Engineer: The site on our target, a RimI-like ribosomal protein S18 acetylase from Bacteroidota, mixes aromatic and aliphatic side chains with lysines and acids. How does a nanobody cover the greasy parts while satisfying the polar groups among them?

The target sequence is MVLVEATAQQFPIIRELAYKIWPHTYGATHSQESLDYMLGTFYALSALEQQKEQGHVFILAQKADTFIGFVSYELHAEGSLATKIHKLYVLPEVQGTGVGKALVAYVIHQAKVHHDTTLYLNVNKQNSAISFYKKNGFEIIKDIVIDIGAGFIMDDYVMELIL

The starting nanobody is QVQLQESGGGLEQPGGSLRLSCATSGVIFGFLFLGWYRQAPGKQRELVATFLFDGSTNYADFVEGRFTISRDNAKNTVYLQMNGLRPEDTAVYYCHAVLLDPADESARQYWGQGTQVTVSS

The two are predicted to dock like this:
């Protein structure tokens, strides 16, 4: 398995991966129309290019001739000594095979090389990835709750790894 | 930048009507929730009406069919039509939005500054 920094020319690959992964991750909780809208806007090539211009780095995981996952991260997020993971996605058929761990290990290495002292991310409380992050040394440090009323609650964690 | 600005509040008599407007900063698509809250003196802020991301609407029970939420996508504006006003509807009304951040895909909420609605007793 090879990890490579994505060029702007490879952003269509990231878009394709998101279109394959999102239905499995979010399909039980979001309508198809909502998923199509979010995928079409968040993974538009111009949106990915804008994130790259803002200092976000995209890393692709490749096994043989197949791309199987990606991570995006930002060194010195908000001018701090913290690296932020913005996105982490792995194809469902290769989840639990160490691809996500390898992508996170790459970001940890980059954070250390660039003298950041922590790594953090936001994740929805209902996301099964929380157990994955805990196994990789992340701890929940903050709870962000948006209570809409009428039984609608959006509840995110900030998870942190001290380097 | 998401900015929300309410207008259309004022003084009205019981049984009267008002239409509140919320100008958004061009982000009227892609919301998870977009709608209205109110806060009466000494009370907690409460949901009045909201659009959900699938286009459906949710109304608080106290609305009792008197208020209607709508939007004009060309003007990037959401409205609350308030009919059959009662003294207990007296409150500051806030525009509220929840959107996902395209970068980290986490929810962010945004509030307007509020517009006062007063219904005489």
């Amino acid at each position: 398995m090879v990890l490579v920094e994505a060029t702007a020319q490879q952003f269509p690959i990231i878009r394709e991966l998101a279109y394959k992964i999102w239905p499995h991750t979010y399909g039980a909780t979001h309508s198809q129309e909502s998923l199509d809208y979010m995928l079409g806007t968040f993974y538009a090539l111009s949106a990915l290019e804008q994130q790259k211009e803002q200092g976000h780095v995209f890393i692709l995981a490749q096994k043989a001739d197949t791309f199987i996952g990606f991570v995006s991260y930002e060194l010195h997020a908000e001018g701090s000594l913290a690296t932020k993971i913005h996105k982490l996605y792995v194809l469902p058929e290769v989840q639990g095979t160490g691809v996500g761990k390898a992508l996170v290990a790459y970001v940890i290495h980059q954070a250390k090389v660039h003298h950041d002292t922590t790594l953090y991310l936001n994740v929805n409380k209902q996301n099964s990835a929380i157990s994955f992050y805990k196994k990789n040394g992340f701890e929940i440090i903050k709870d962000i709750v948006i209570d809409i009323g009428a039984g609608f609650i959006m509840d995110d964690y900030v998870m942190e790894l001290i380097l | 930048q998401v900015q929300l600005q309410e207008s259309g509040g004022g003084l009205e008599q019981p049984g009267g009507s008002l239409r509140l407007s919320c100008a958004t900063s061009g982000v009227i698509f892609g919301f998870l929730f977009l709608g209205w809250y109110r806060q009466a003196p000494g009370k907690q802020r409460e949901l009045v009406a909201t659009f959900l991301f699938d286009g459906s609407t949710n109304y608080a029970d106290f609305v009792e069919g008197r208020f209607t939420i709508s939007r004009d996508n060309a003007k990037n504006t959401v409205y609350l039509q308030m009919n059959g006003l009662r003294p207990e509807d007296t409150a500051v009304y806030y525009c509220h939005a929840v959107l996902l951040d395209p970068a980290d895909e986490s929810a962010r909420q945004y509030w307007g500054q509020g517009t006062q609605v007063t219904v005489s007793s």

Analyst: The structures and binding effects we have to go on are all computed, not measured. Numbering runs sequentially along each chain, not by an antibody scheme. Each round alters the parent sequence, meaning the best design so far.

Engineer: What does Gln109Trp do in the binder's CDR3?

Analyst: It makes a much poorer predicted binder. Gln109 lies against the target's Ile146, and with tryptophan the model finds no reliable placement for the nanobody. The indole may be too bulky beside that strand.

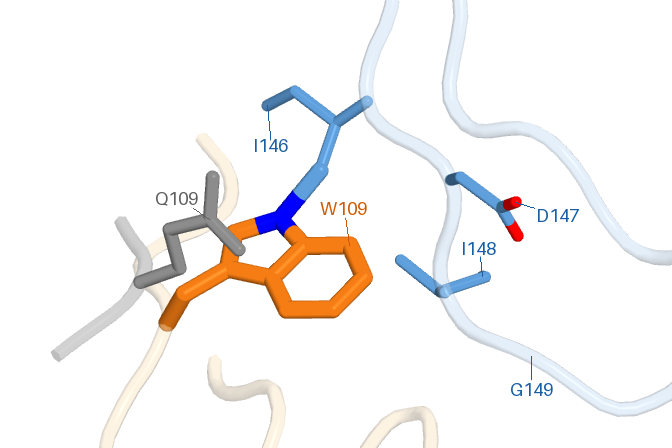
Gln109Trp beside target residues Ile146 to Gly149, with the old side chain gray, the new one orange and the target blue. The close-ups each come from a single predicted structure, whose polar contacts are dashed; some don't hold up in repeat predictions, and the text doesn't count them.

Engineer: And Ala107Leu, in the same loop?

Analyst: The modelled interaction gets far weaker. Ala107 rests on the target's Met154, while the leucine variant has no dependable binding mode. Leucine suits methionine chemically, so lack of room is the likelier problem.

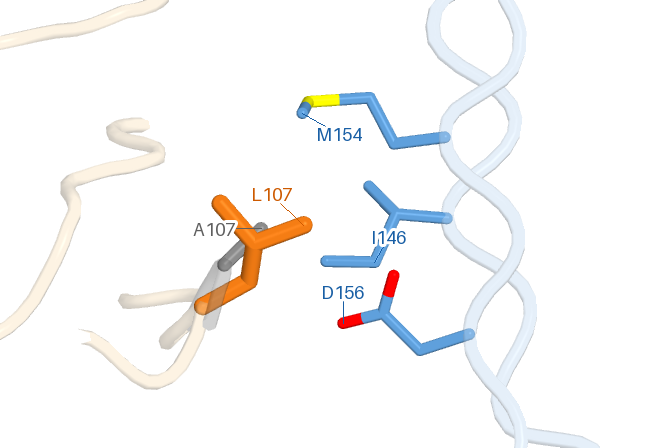
Ala107Leu, overlaid on the parent's pose, near target Ile146, Met154 and Asp156.

Engineer: How does Ala103Asp fare?

Analyst: It is a poorer predicted binder. The backbone hydrogen bond to the target's Lys87 survives, but the side chain moves from target Gln51 to His56. A carboxylate may lose water there without finding a compensating partner.

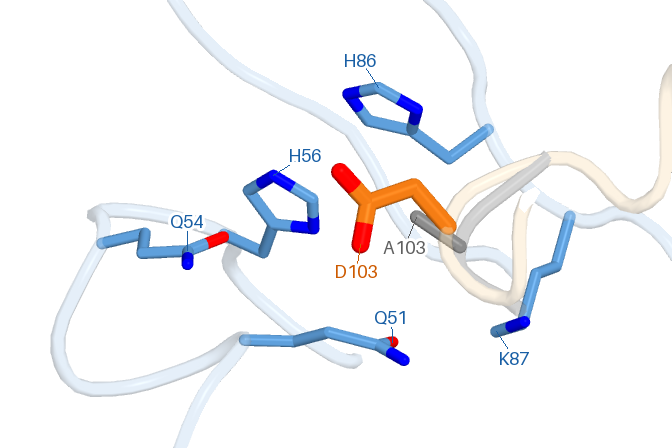
Ala103Asp with target Gln51, His56, His86 and Lys87.

Engineer: What about Ala103Thr?

Analyst: Predicted binding is about the same. Threonine keeps that backbone bond and trades Gln51 for the target's His86. Since both variants leave Gln51, aspartate's penalty more plausibly comes from its charge. Ala103 stays.

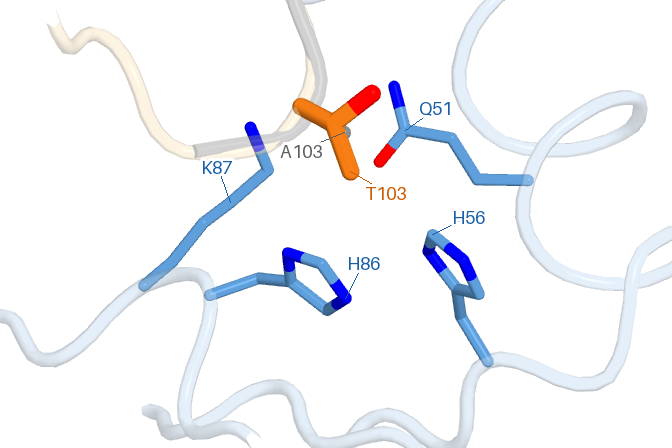
Ala103Thr among target Gln51, His56, His86 and Lys87.

Engineer: Next door, what happens with Asp104Ser?

Analyst: The modelled interaction hardly changes. Asp104 forms a salt bridge with the target's Lys84, lies against His86 and hydrogen-bonds to Asn122, whereas serine has no lasting contact. Those interactions may only just repay the cost of desolvating the acid. The parent sequence stands.

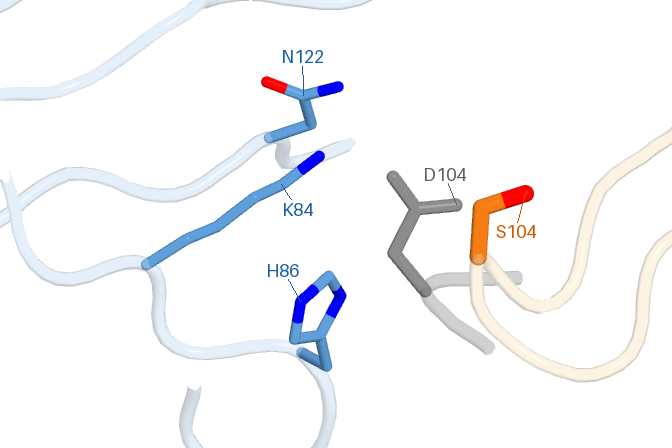
Asp104Ser with target Lys84, His86 and Asn122.

Engineer: Over in CDR1, what comes of Gly30Ser?

Analyst: It is neither a better nor a poorer predicted binder. Glycine grazes the target's Tyr37, and serine also brushes Thr41. Such glancing contact seems to add little, and the change is not kept.

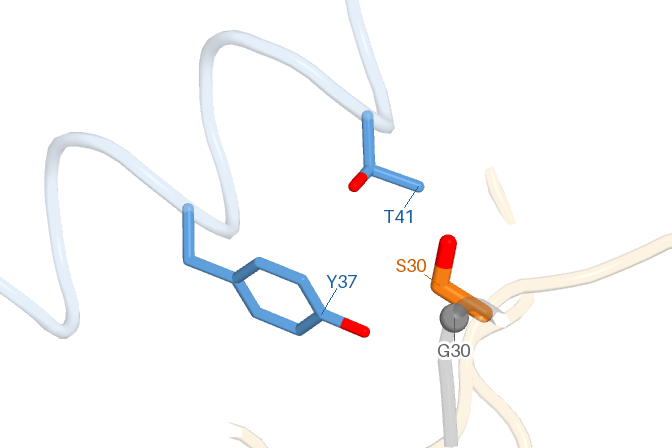
Gly30Ser near target Tyr37 and Thr41, with the old binder overlaid on the new pose.

Engineer: Back in CDR3, how does Leu100Val do?

Analyst: The result is a far poorer predicted binder. Leu100 nestles against the target's Met38 and Phe42, and with valine the complex becomes uncertain. A shorter side chain, branched nearer the backbone, probably cannot fill that hydrophobic patch.

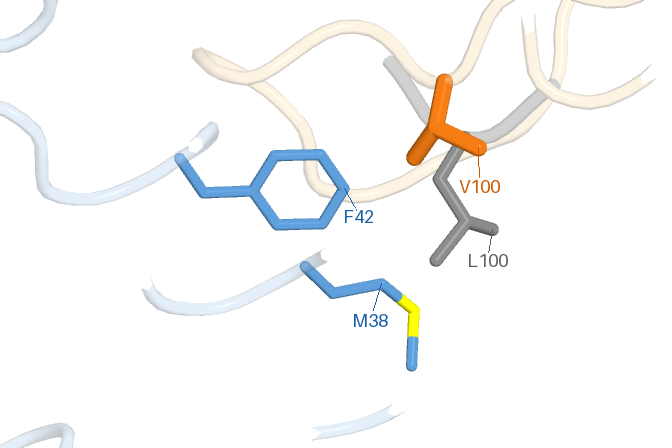
Leu100Val with target Met38 and Phe42.

Engineer: And Phe31Val in CDR1?

Analyst: The modelled interaction gets stronger. Phe31 has no persistent contact, but Val31 hydrogen-bonds through its backbone to the target's Tyr37, and the binder's Gln109 gains contact with target Ile148. Since the new bond uses the backbone, removing the ring may let the loop settle differently. Val31 enters the parent sequence.

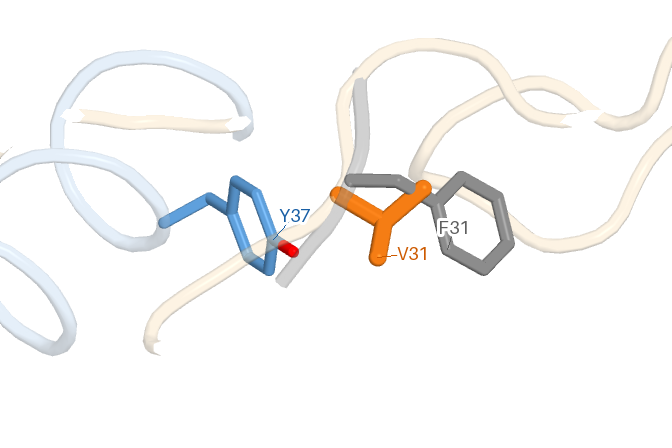
Phe31Val beside target Tyr37, with the old binder overlaid on the new pose.

Engineer: What does Glu105Val do to that parent's CDR3?

Analyst: It greatly weakens the modelled interaction, leaving no trustworthy pose. Glu105 sits among the target's Trp22, Phe42, Tyr43 and Tyr89, hydrogen-bonding to the tyrosines and forming a salt bridge with Lys87. The pocket is aromatic, but it evidently rewards a long side chain with a polar tip, which valine lacks.

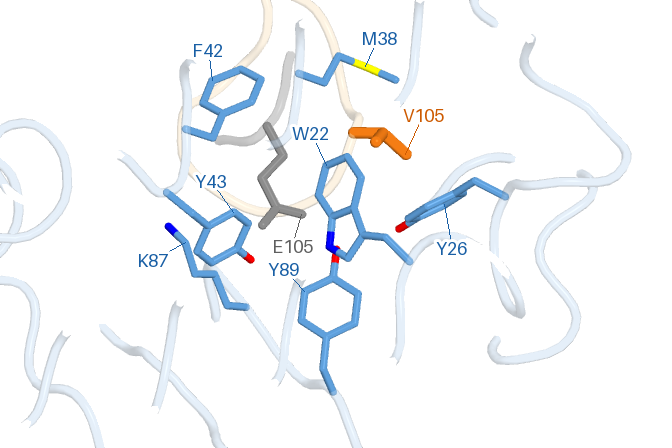
Glu105Val amid target Trp22, Phe42, Tyr43, Lys87 and Tyr89.

Engineer: How about Phe29Glu in CDR1?

Analyst: That gives a much poorer predicted binder. In the current parent, Phe29 covers the target's Ala47 and Gln50; with glutamate, the model cannot dock the nanobody convincingly. A carboxylate is probably a poor substitute for a broad nonpolar ring on this uncharged patch of helix.

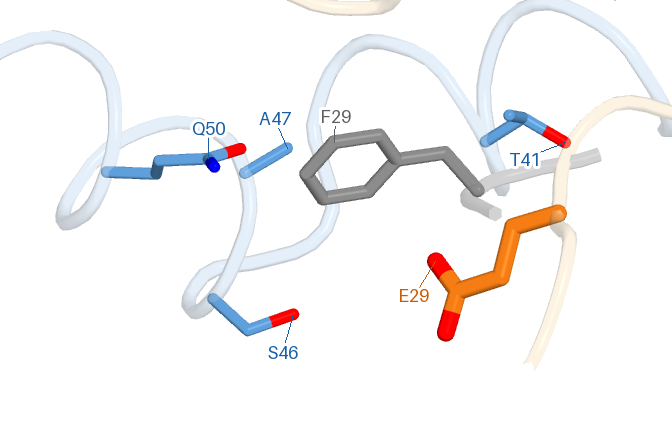
Phe29Glu, overlaid on the parent's pose, near target Thr41, Ala47 and Gln50.

Engineer: And Val27Asn, nearby?

Analyst: Predicted binding holds level. Valine only skims the target's Gln50, while asparagine hydrogen-bonds to it. At the interface's edge, such a bond may merely replace one to water. Val27 remains.

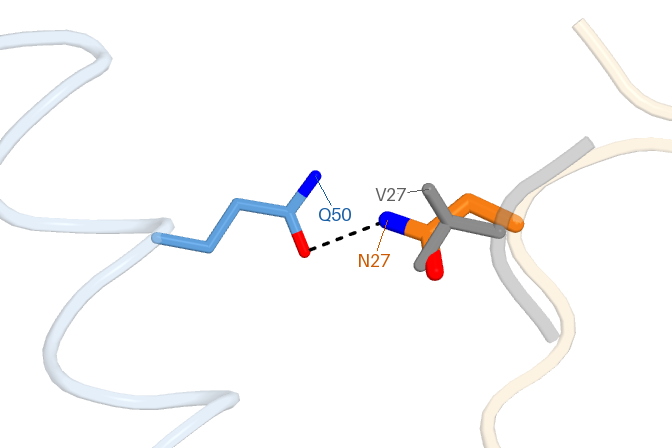
Val27Asn beside target Gln50.

Engineer: What follows from Arg108Lys in CDR3?

Analyst: A better predicted binder, and Lys108 is carried forward. Neither side chain holds a contact with the target in this comparison. Elsewhere, the binder's Phe29 gains target Thr41 and loses Gln50, but the contacts do not explain the improvement.

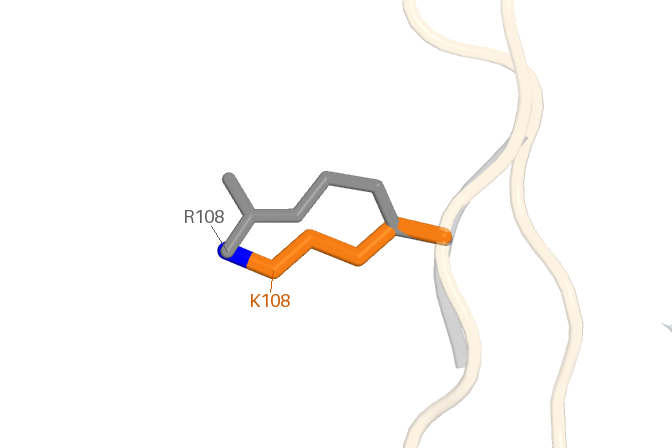
Arg108Lys, with no target residue close enough to be drawn.

Engineer: Returning to position 104, what does Asp104Leu do?

Analyst: The modelled interaction becomes much weaker. In this parent, aspartate pairs with the target's Lys84 and hydrogen-bonds to His86; leucine merely grazes Lys84. The binder's Ala103 also loses Gln51 and its backbone bond to Lys87, and Glu105 loses Trp22. Serine was tolerated in an earlier parent, so I suspect hydrophobic bulk displacing the loop more than the missing charge.

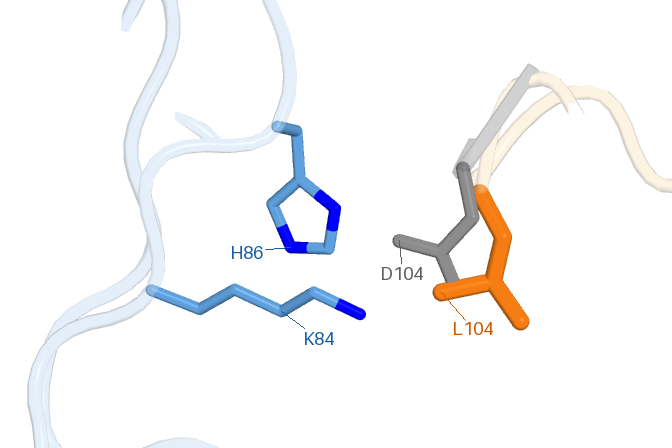
Asp104Leu with target Lys84 and His86.

Engineer: What about Leu32Trp and Phe33Ile in CDR1, together with Leu52Arg in CDR2?

Analyst: The combination is a better predicted binder and becomes the parent sequence. Leu32 only brushes the target's Ile148, whereas Trp32 lies against Ser34 and Tyr37. Phe33 contacts target Ile148, Gly149, Ala150 and Phe152, but Ile33 has no stable partner, nor does either residue at 52. The binder's Phe29 shifts from Thr41 to Ala47 and Gln50, and Leu100 loses Met38. An indole suits a tyrosine neighbour, but no change can be credited separately.

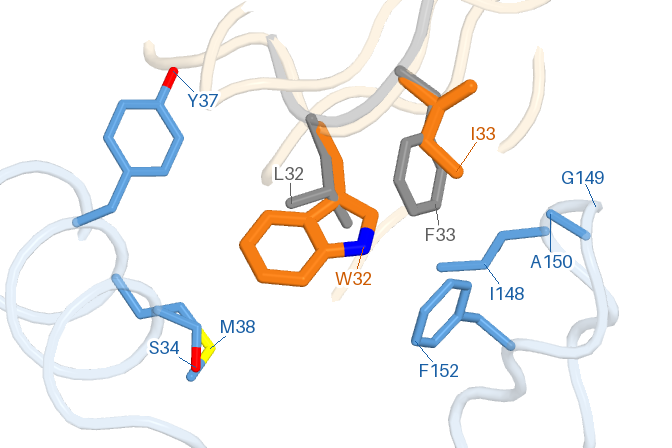
Leu32Trp and Phe33Ile with target Ser34, Tyr37, Ile148 and Phe152.

Engineer: How does Val98Pro fare in CDR3?

Analyst: It is a far poorer predicted binder. Val98 meets the target's Ile148, and the proline variant has no well-defined placement. Proline removes a backbone NH and restricts the chain, which could distort the loop's base.

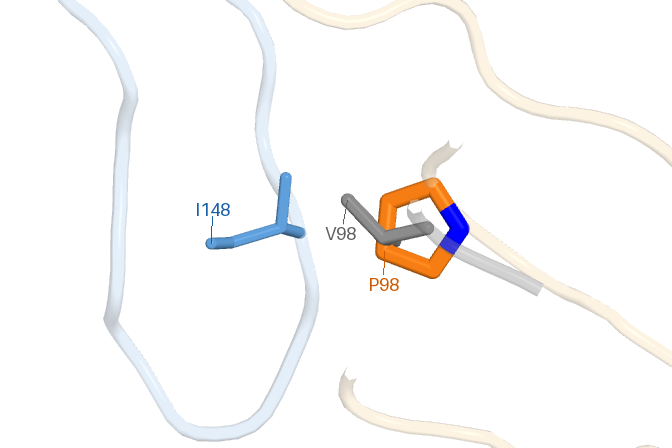
Val98Pro, overlaid on the parent's pose, beside target Ile148.

Engineer: And Asp101Trp, further along?

Analyst: The modelled interaction weakens sharply, and the docking becomes unreliable. Asp101 has only slight contact with the target's Phe42, so lost contact hardly explains it. Tryptophan may crowd the site, or aspartate may help shape the loop.

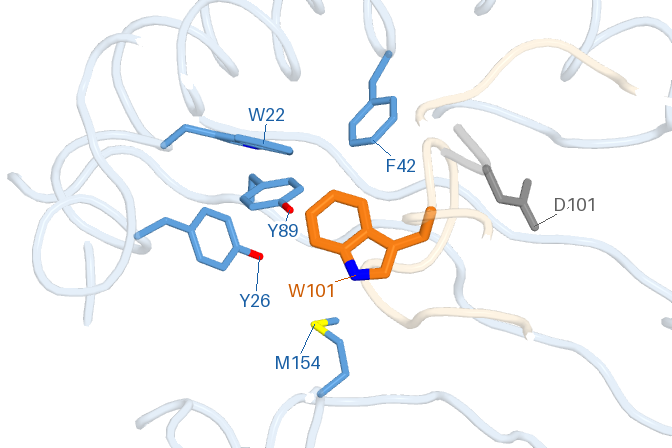
Asp101Trp near target Trp22, Tyr26, Phe42, Tyr89 and Met154.

Engineer: What does Ile33Leu do in CDR1?

Analyst: It leaves the modelled interaction essentially unchanged. Leucine reaches the target's Ala150, where isoleucine has no regular contact, but that small patch apparently adds little. Ile33 stays.

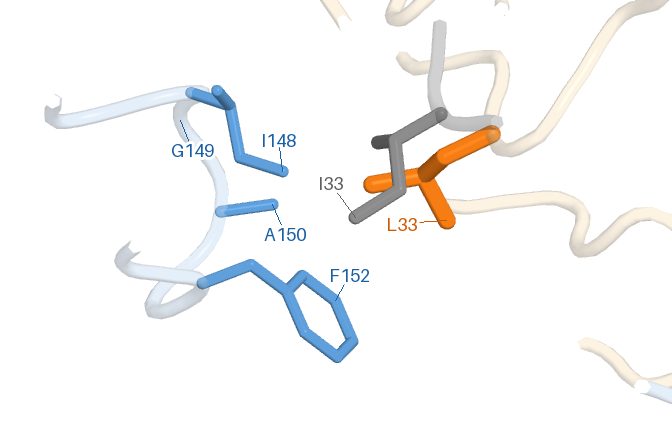
Ile33Leu near target Ile148, Gly149, Ala150 and Phe152.

Engineer: Which design comes out best overall?

Analyst: The one carrying Phe31Val, Leu32Trp, Phe33Ile, Leu52Arg and Arg108Lys. It is a far better predicted binder than the start, and its interface is modelled with confidence.

Its sequence is QVQLQESGGGLEQPGGSLRLSCATSGVIFGVWILGWYRQAPGKQRELVATFRFDGSTNYADFVEGRFTISRDNAKNTVYLQMNGLRPEDTAVYYCHAVLLDPADESAKQYWGQGTQVTVSS

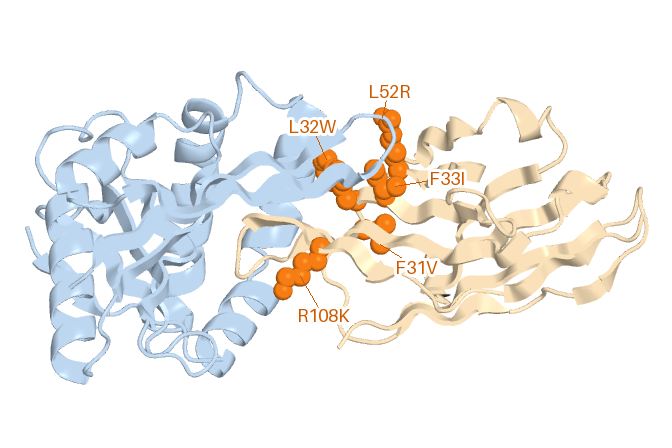
The final complex, with the target pale blue, the binder pale orange and the side chains that differ from the start as orange spheres.

Engineer: So what does this target want from a binder?

Analyst: The predictions favor keeping CDR3's core intact: Glu105 reaching the target's Tyr43, Tyr89 and Lys87, Leu100 against Tyr37, Thr41 and Phe42, and Val98 against Ile148. Pro102 and Ala103 add backbone bonds to Lys87. Position 103 does best small and uncharged, and 104 small and polar.

Along the target's helices, they favor the ring of the binder's Phe29 over Ala47 and Gln50, and valine over phenylalanine at 31, whose backbone bonds to Tyr37. Trp32 and Phe53 also cover Ser34 and Tyr37, though neither is tested alone. Lysine is preferred to arginine at 108, for unclear reasons.

They argue against added bulk at binder positions 101, 104, 107 and 109, acids at 29 and 103, proline at 98, and shortening 100 or 105 to valine. Extra peripheral contacts at 27, 30 or 33 bring little predicted gain.